The target was a copper-binding protein from Campylobacterales: MKSKILSTMCMGLLAVTPMVSGMEMSGENHVHPKSTVVSENTVHATGTIKAIAENHESVRIFHNPIPELRWSSMLMPFDVMDHELTHPLSVGDRVEFEFIQKDGKNIIVRMKKQ

The starting binder was a nanobody: QVQLVESGGALVQPGGSLRLSCAASGFTVSSYSMRWYRQAPGKEREWVAYISYKDGKTSYEDSVKGRFTISRDDARNTVYLQMNSLKPEDTAVYYCAKLPKFITEDNLGSWGQGTQVTVSS

Folding the sequences together gives this model.
């Protein structure tokens, strides 16, 4: 059974990357960019999978608010540390995930279906 | 026009082996990541195996790791799924899929008609 829903919006605060047109940022987004490599604690988040790259090394997630970072809900791209994390997932899944912020990237280190 | 035709499904006893084939036309299999899915009656379709177009990396769903192998023959434009040590829970229709660059609600890729595998004790 296939389902089709038109349109996906992707927004990244930290990097201006080629996203679907109509980029919008709302609310207060807070990233801790640093010029040096730092050790980071993981950030815990939840959201809904909106897209999965064919190589399973990145996903787009409409994440719920992340108060720790002062992020409102937003559709954001995330890199995935281990692509095995995404193979069991489907678009539309609600997920719980943890990510680190490193070198200007948001990198998922753990993820599972809710 | 993109076409995928799965074949090789059969009735086998537990512990048996099968090789499924996915003959592709309208595109070159080495230019796209390819996947096998399966669906048992009344259940959701689930992924089984994956092969990356770029570097040939493979991945497998946990319950089939060590038993199933995905491979590709570029000269025949065909993807294979070698299935060993088959179990009754492997009973399903098996589908080959050509993956789009991004899998979204609007584009889950192209799929064949499927081939029935039945493992019966």
């Amino acid at each position: 059974m296939k389902s089709k829903i038109l349109s996906t919006m992707c927004m990244g605060l930290l990097a201006v990357t080629p996203m679907v047109s109509g980029m919008e940022m709302s609310g207060e987004n807070h990233v801790h960019p640093k010029s040096t490599v730092v050790s980071e604690n993981t950030v815990h988040a939840t959201g809904t999978i909106k897209a999965i790259a064919e190589n399973h090394e990145s996903v787009r997630i409409f994440h719920n608010p992340i108060p720790e970072l002062r992020w409102s809900s937003m559709l954001m791209p995330f890199d995935v540390m281990d692509h095995e994390l995404t193979h069991p997932l489907s678009v539309g899944d609600r997920v719980e995930f943890e990510f680190i912020q490193k070198d200007g990237k948001n990198i998922i280190v753990r993820m599972k279906k809710q | 026009q993109v076409q995928l035709v799965e074949s090789g499904g059969a009735l086998v006893q537990p512990g048996g082996s099968l090789r499924l084939s996915c003959a592709a036309s309208g595109f070159t299999v080495s230019s796209y990541s390819m996947r096998w899915y399966r669906q048992a009656p009344g259940k959701e379709r689930e992924w089984v195996a994956y092969i990356s177009y770029k570097d040939g990396k493979t991945s497998y769903e946990d319950s089939v790791k060590g038993r199933f192998t995905i491979s590709r023959d570029d000269a025949r434009n065909t993807v294979y799924l070698q299935m060993n040590s088959l179990k009754p829970e492997d009973t399903a229709v098996y589908y080959c899929a050509k993956l789009p660059k991004f899998i979204t609600e609007d584009n889950l890729g192209s799929w064949g008609q499927g081939t029935q595998v039945t493992v019966s004790s």

The site comprised target strand residues K50 to A53 and S58 to R60, the intervening loop from E54 to E57, and a helix bearing H83, E84 and H87, followed by P88 and V91. Residues are numbered sequentially along each chain, not by an antibody scheme. All structures and binding effects were computed rather than measured. Each step made one change to the baseline, the best design up to that point.

## Step 1: F102W

Binder F102, in CDR3, rested against target A53 and R60. The F102W variant was predicted to be better able to bind the target, and became the baseline. Tryptophan kept both contacts and added target A51, I52 and S58, suggesting that its larger ring system covered the strands more fully.

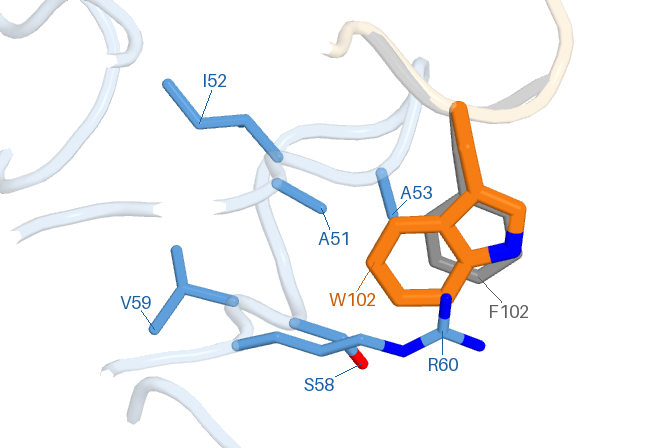
F102W, with the old side chain in gray, the new in orange, and target A51 to A53 and S58 to R60 in blue. Here and below, any dashes link polar atoms that lie close in one sampled model; the discussion ignores those that don't recur across predictions.

## Step 2: L99Y

Binder L99, in CDR3, only grazed target E54 and H56. With L99Y, predicted affinity fell sharply, and leucine stayed. The variant could not be placed reliably on the target, so crowding by the larger ring remained only a possibility.

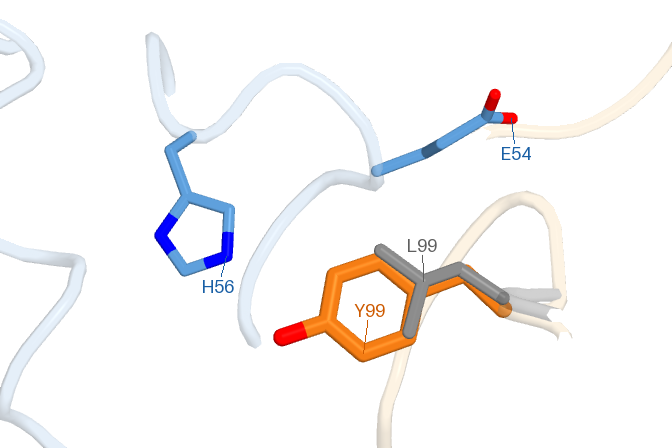
L99Y beside target E54 and H56.

## Step 3: K57R

Binder K57, in CDR2, had no lasting contact with the target. According to the model, K57R likely enhanced binding, and it was carried forward. Arginine formed a salt bridge with target E57, hydrogen-bonded to the N55 backbone and lay against H83. Its broad guanidinium group can engage several partners at once, which probably outweighed the loss of a bond from binder R35 to the target H87 backbone.

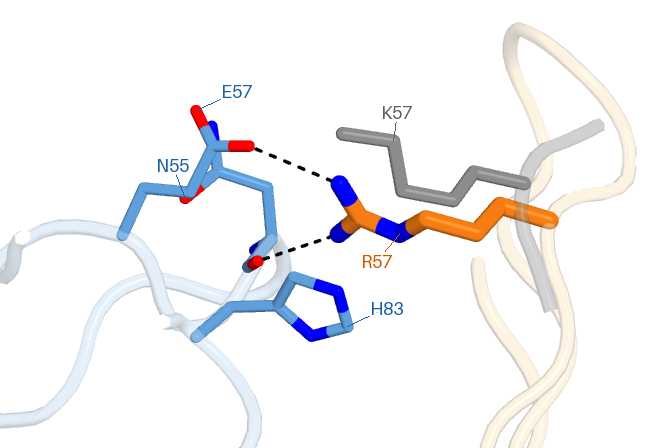
K57R with target N55, E57 and H83.

## Step 4: S59Y

Binder S59, in CDR2, hydrogen-bonded to target E84 and H87 and sat against the latter. Compared with the baseline, S59Y was predicted to be worse, and was dropped. Tyrosine still touched target H87 but bonded to H83 instead, while binder R57 lost its packing on target H83 and its bond to N55. The ring apparently intruded on its neighbor's space.

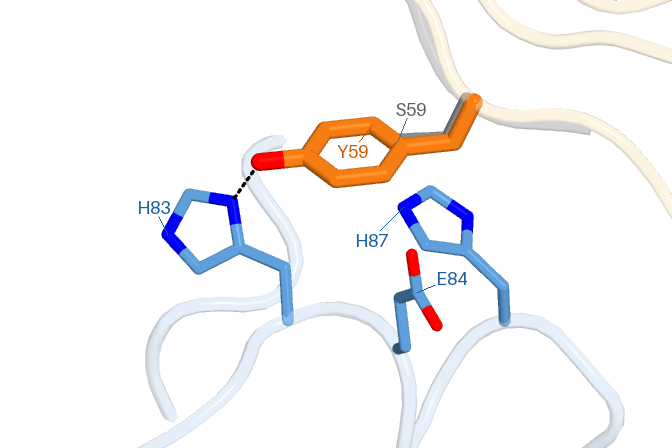
S59Y near target H83, E84 and H87.

## Step 5: I103R

Binder I103, in CDR3, lay against target I52, and their backbones shared a hydrogen bond. The I103R variant was expected to bind better, and became the baseline. Arginine preserved both contacts and added a hydrogen bond to target H56, which isoleucine's hydrocarbon side chain could not supply.

Elsewhere, binder S33 settled against target E54, and binder L108 against target V91. Binder R35 gave up its contacts with target H56 and its bond to the H87 side chain, but regained the H87 backbone. The benefit may therefore have reflected both the new bond and this wider adjustment.

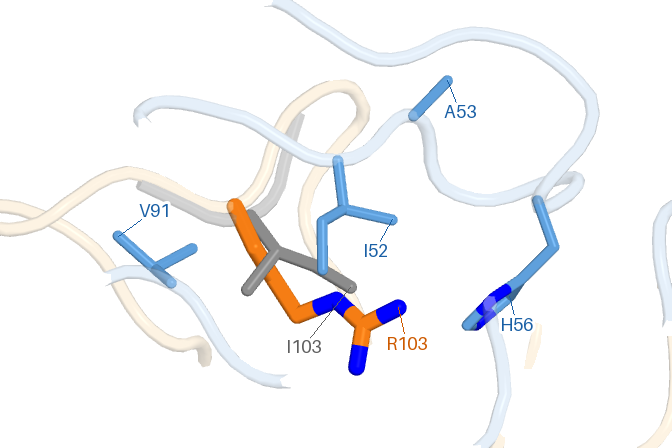
I103R among target I52, A53, H56 and V91.

## Step 6: Y50T

Binder Y50, in CDR2, hydrogen-bonded to the target E54 backbone and pressed against H56 and H87. Computed affinity dropped steeply with Y50T, so tyrosine stayed. Threonine touched only target H87, and binder R57 lost its bond to target N55. Binder R35 gained bonds to both histidines, but these apparently could not replace tyrosine's reach.

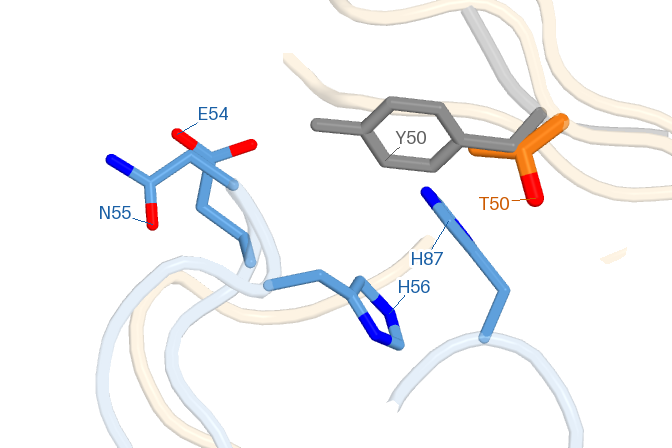
Y50T with target E54, N55, H56 and H87.

## Step 7: R103H

Binder R103 held target I52 through backbone bonding and packing, and also bonded to H56. The model indicated that R103H likely diminished binding greatly, and arginine was retained. No dependable complex emerged. Since both isoleucine and arginine had been accommodated, the rigid ring may have been a poor fit here.

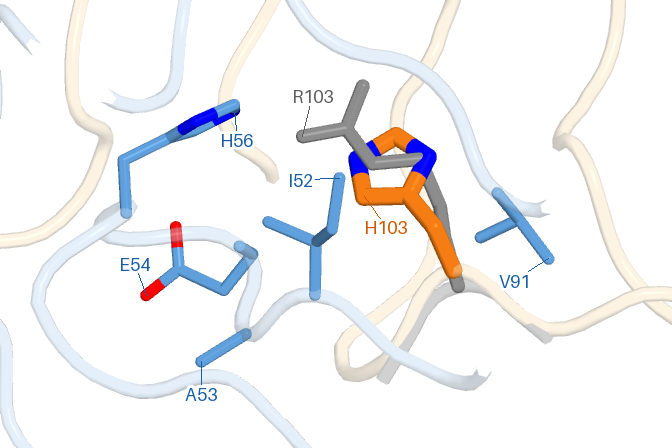
R103H among target I52, A53, E54, H56 and V91.

## Step 8: Y50V

Binder Y50 spanned the target's loop and helix, contacting E54, H56 and H87. Against the baseline, Y50V was predicted to be far worse, and was set aside. Valine kept only target H87, and binder R57 lost its bond to target N55 and its packing on H83. New bonds from binder R35 to target H56 and H87, and a salt bridge from binder E105 to target K50, did not compensate. Like threonine, valine was probably too short.

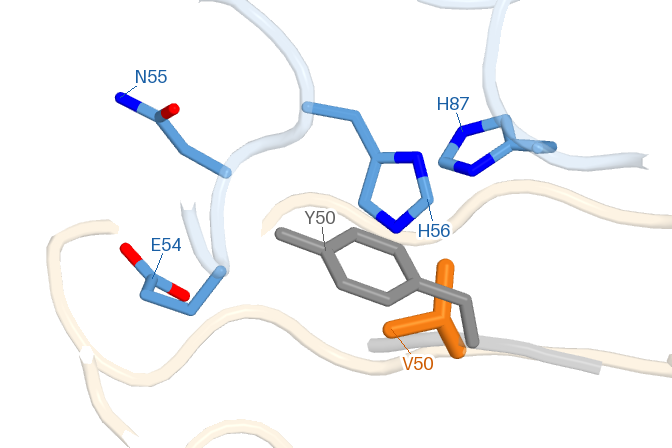
Y50V beside target E54, N55, H56 and H87.

## Step 9: W102Y

Binder W102 now covered target A51 to A53 and S58 to R60. The W102Y variant was predicted to be far less able to bind, and tryptophan remained. Tyrosine touched only target A53, although binder Y50 gained packing against target E54. Lost coverage was the likely cause. Size alone seemed insufficient, because the similar phenylalanine had also reached target R60, so the hydroxyl may have been unwelcome.

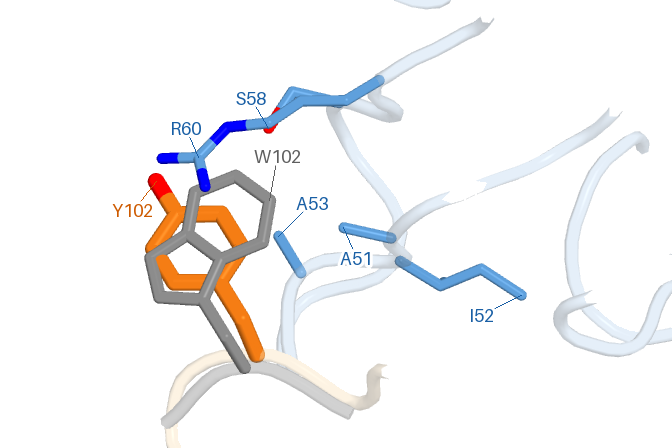
W102Y with target A51, I52, A53, S58 and R60, the old binder superimposed on the new pose.

## Step 10: S33Y

Binder S33, in CDR1, touched target E54 and hydrogen-bonded to it. Modelled affinity was much lower with S33Y, and serine was kept. Tyrosine lay against target E54 and N55 without that bond. Binder Y50 lost its hold on target E54 and H56, and binder Y53 also left E54, suggesting that the added bulk disturbed its neighbors.

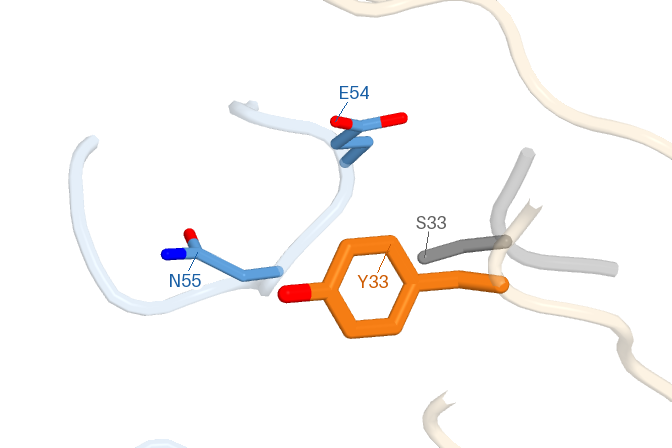
S33Y near target E54 and N55.

## Step 11: L108Y

Binder L108, in CDR3, rested on target V91. By the model's account, L108Y likely weakened binding, so the baseline stood. Tyrosine found no consistent partner on the target. Leucine's branched, nonpolar side chain presumably suited this small hydrophobic contact better.

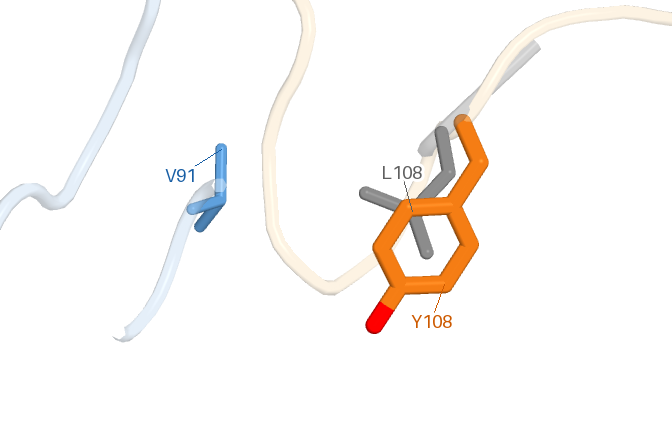
L108Y with target V91.

## Step 12: Y50R

Binder Y50 set its ring against target H56 and H87 while bonding to the E54 backbone. Relative to the baseline, Y50R was computed to be far worse, and was discarded. Its placement was too uncertain for contacts to explain the result, but length and hydrogen-bonding ability alone seemed not to substitute for tyrosine.

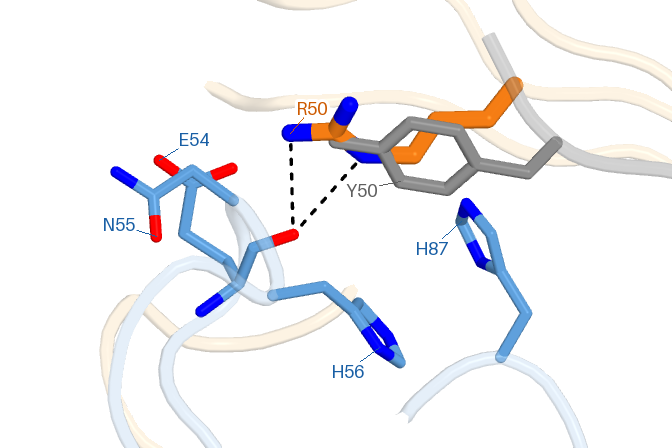
Y50R among target E54, N55, H56 and H87.

## Step 13: W102F

Binder W102 lay across both target strands. The W102F variant was expected to be less able to bind, and was not adopted. Phenylalanine contacted only target A53 and R60, mirroring step 1 and supporting the inference that a broad ring surface mattered.

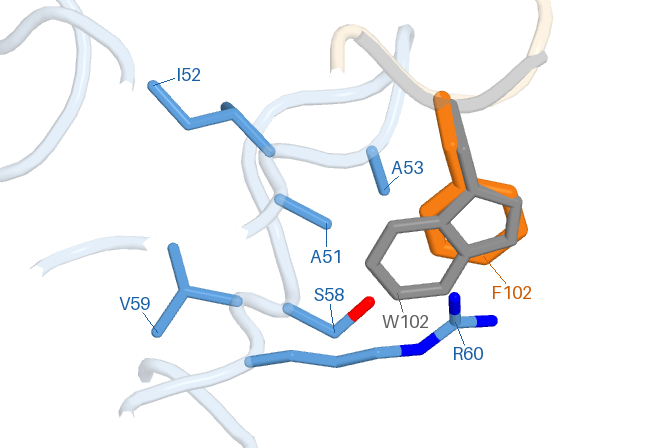
W102F beside target A51 to A53 and S58 to R60.

## Step 14: R57H

Binder R57 paired with target E57, bonded to the N55 backbone, and both touched and bonded to H83. Predicted affinity went down with R57H, leaving arginine in place. Histidine preserved only the target H83 contacts. Shorter and mostly uncharged, it probably could neither reach the loop nor sustain the salt bridge.

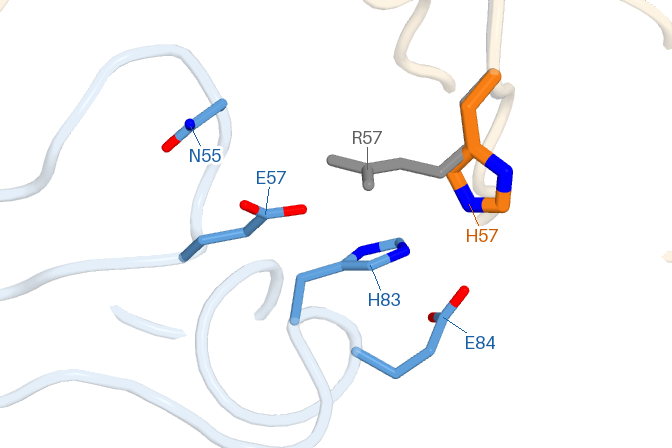
R57H with target N55, E57, H83 and E84.

## Step 15: Y50L

Binder Y50 offered a hydrogen bond to target E54 and an aromatic surface to H56 and H87. The model suggested that Y50L likely reduced binding severely, and tyrosine was retained. No trustworthy arrangement was obtained, though hydrophobic bulk without the ring and hydroxyl appeared inadequate.

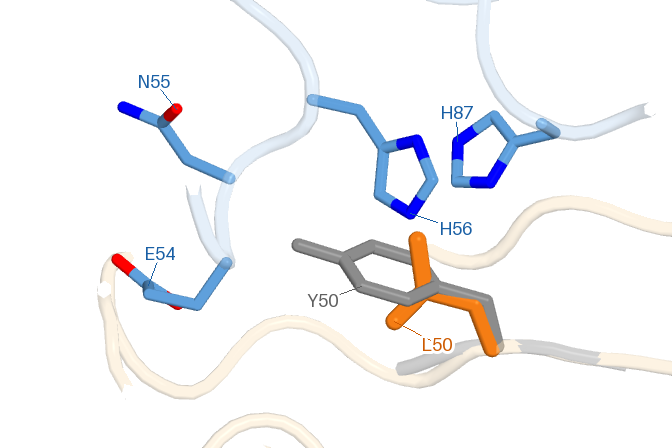
Y50L superimposed on the earlier design's pose, with target E54, N55, H56 and H87.

## Step 16: R35Y

Binder R35, in CDR1, hydrogen-bonded to the target H87 backbone. Set against the baseline, R35Y was predicted to be far worse, and was rejected. The model gave no reliable complex from which to read a cause. A rigid ring may have fitted poorly where arginine had shifted between partners.

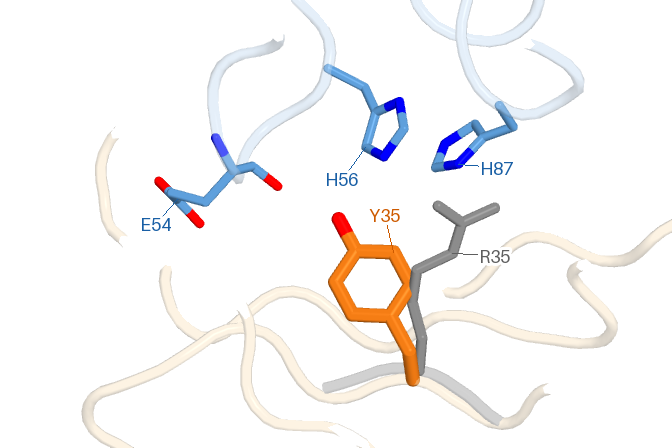
R35Y superimposed on the earlier design's pose, with target E54, H56 and H87.

## The resulting design

The best design combined K57R, F102W and I103R, and was predicted, with a confidently modelled interface, to bind far better than the start.

Its sequence was: QVQLVESGGALVQPGGSLRLSCAASGFTVSSYSMRWYRQAPGKEREWVAYISYKDGRTSYEDSVKGRFTISRDDARNTVYLQMNSLKPEDTAVYYCAKLPKWRTEDNLGSWGQGTQVTVSS

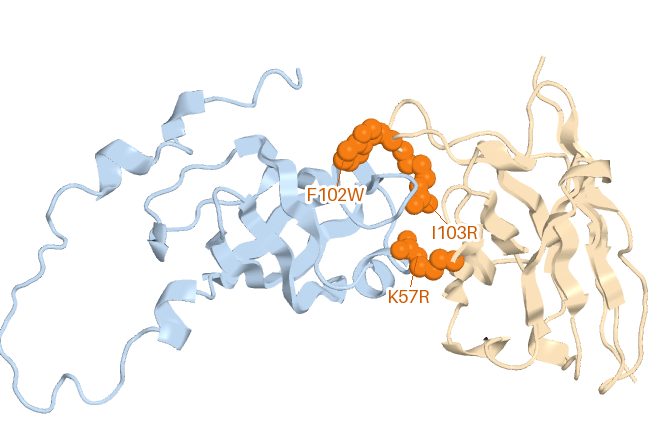
The final complex, with the target in pale blue, the binder in pale orange and side chains that differ from the start as orange spheres.

The predictions favored a binder that engaged the target's strands, loop and helix together. On the strands, they preferred tryptophan at binder position 102 for coverage, and arginine at 103, which kept the backbone bond to target I52 while reaching H56. Between loop and helix, they preferred tyrosine at binder position 50 and arginine at 57, the latter opposite the negative charge of target E57. Small hydrogen-bonding serines at binder positions 33 and 59, arginine at 35, and leucines at 99 and 108 were best left in place.

They disfavored introducing tyrosine at binder positions 33, 35, 59, 99 and 108, using a smaller ring at 102, or replacing arginine with histidine at 57 or 103. At binder position 50, every alternative tried, whether short, aliphatic or charged, carried a large predicted cost.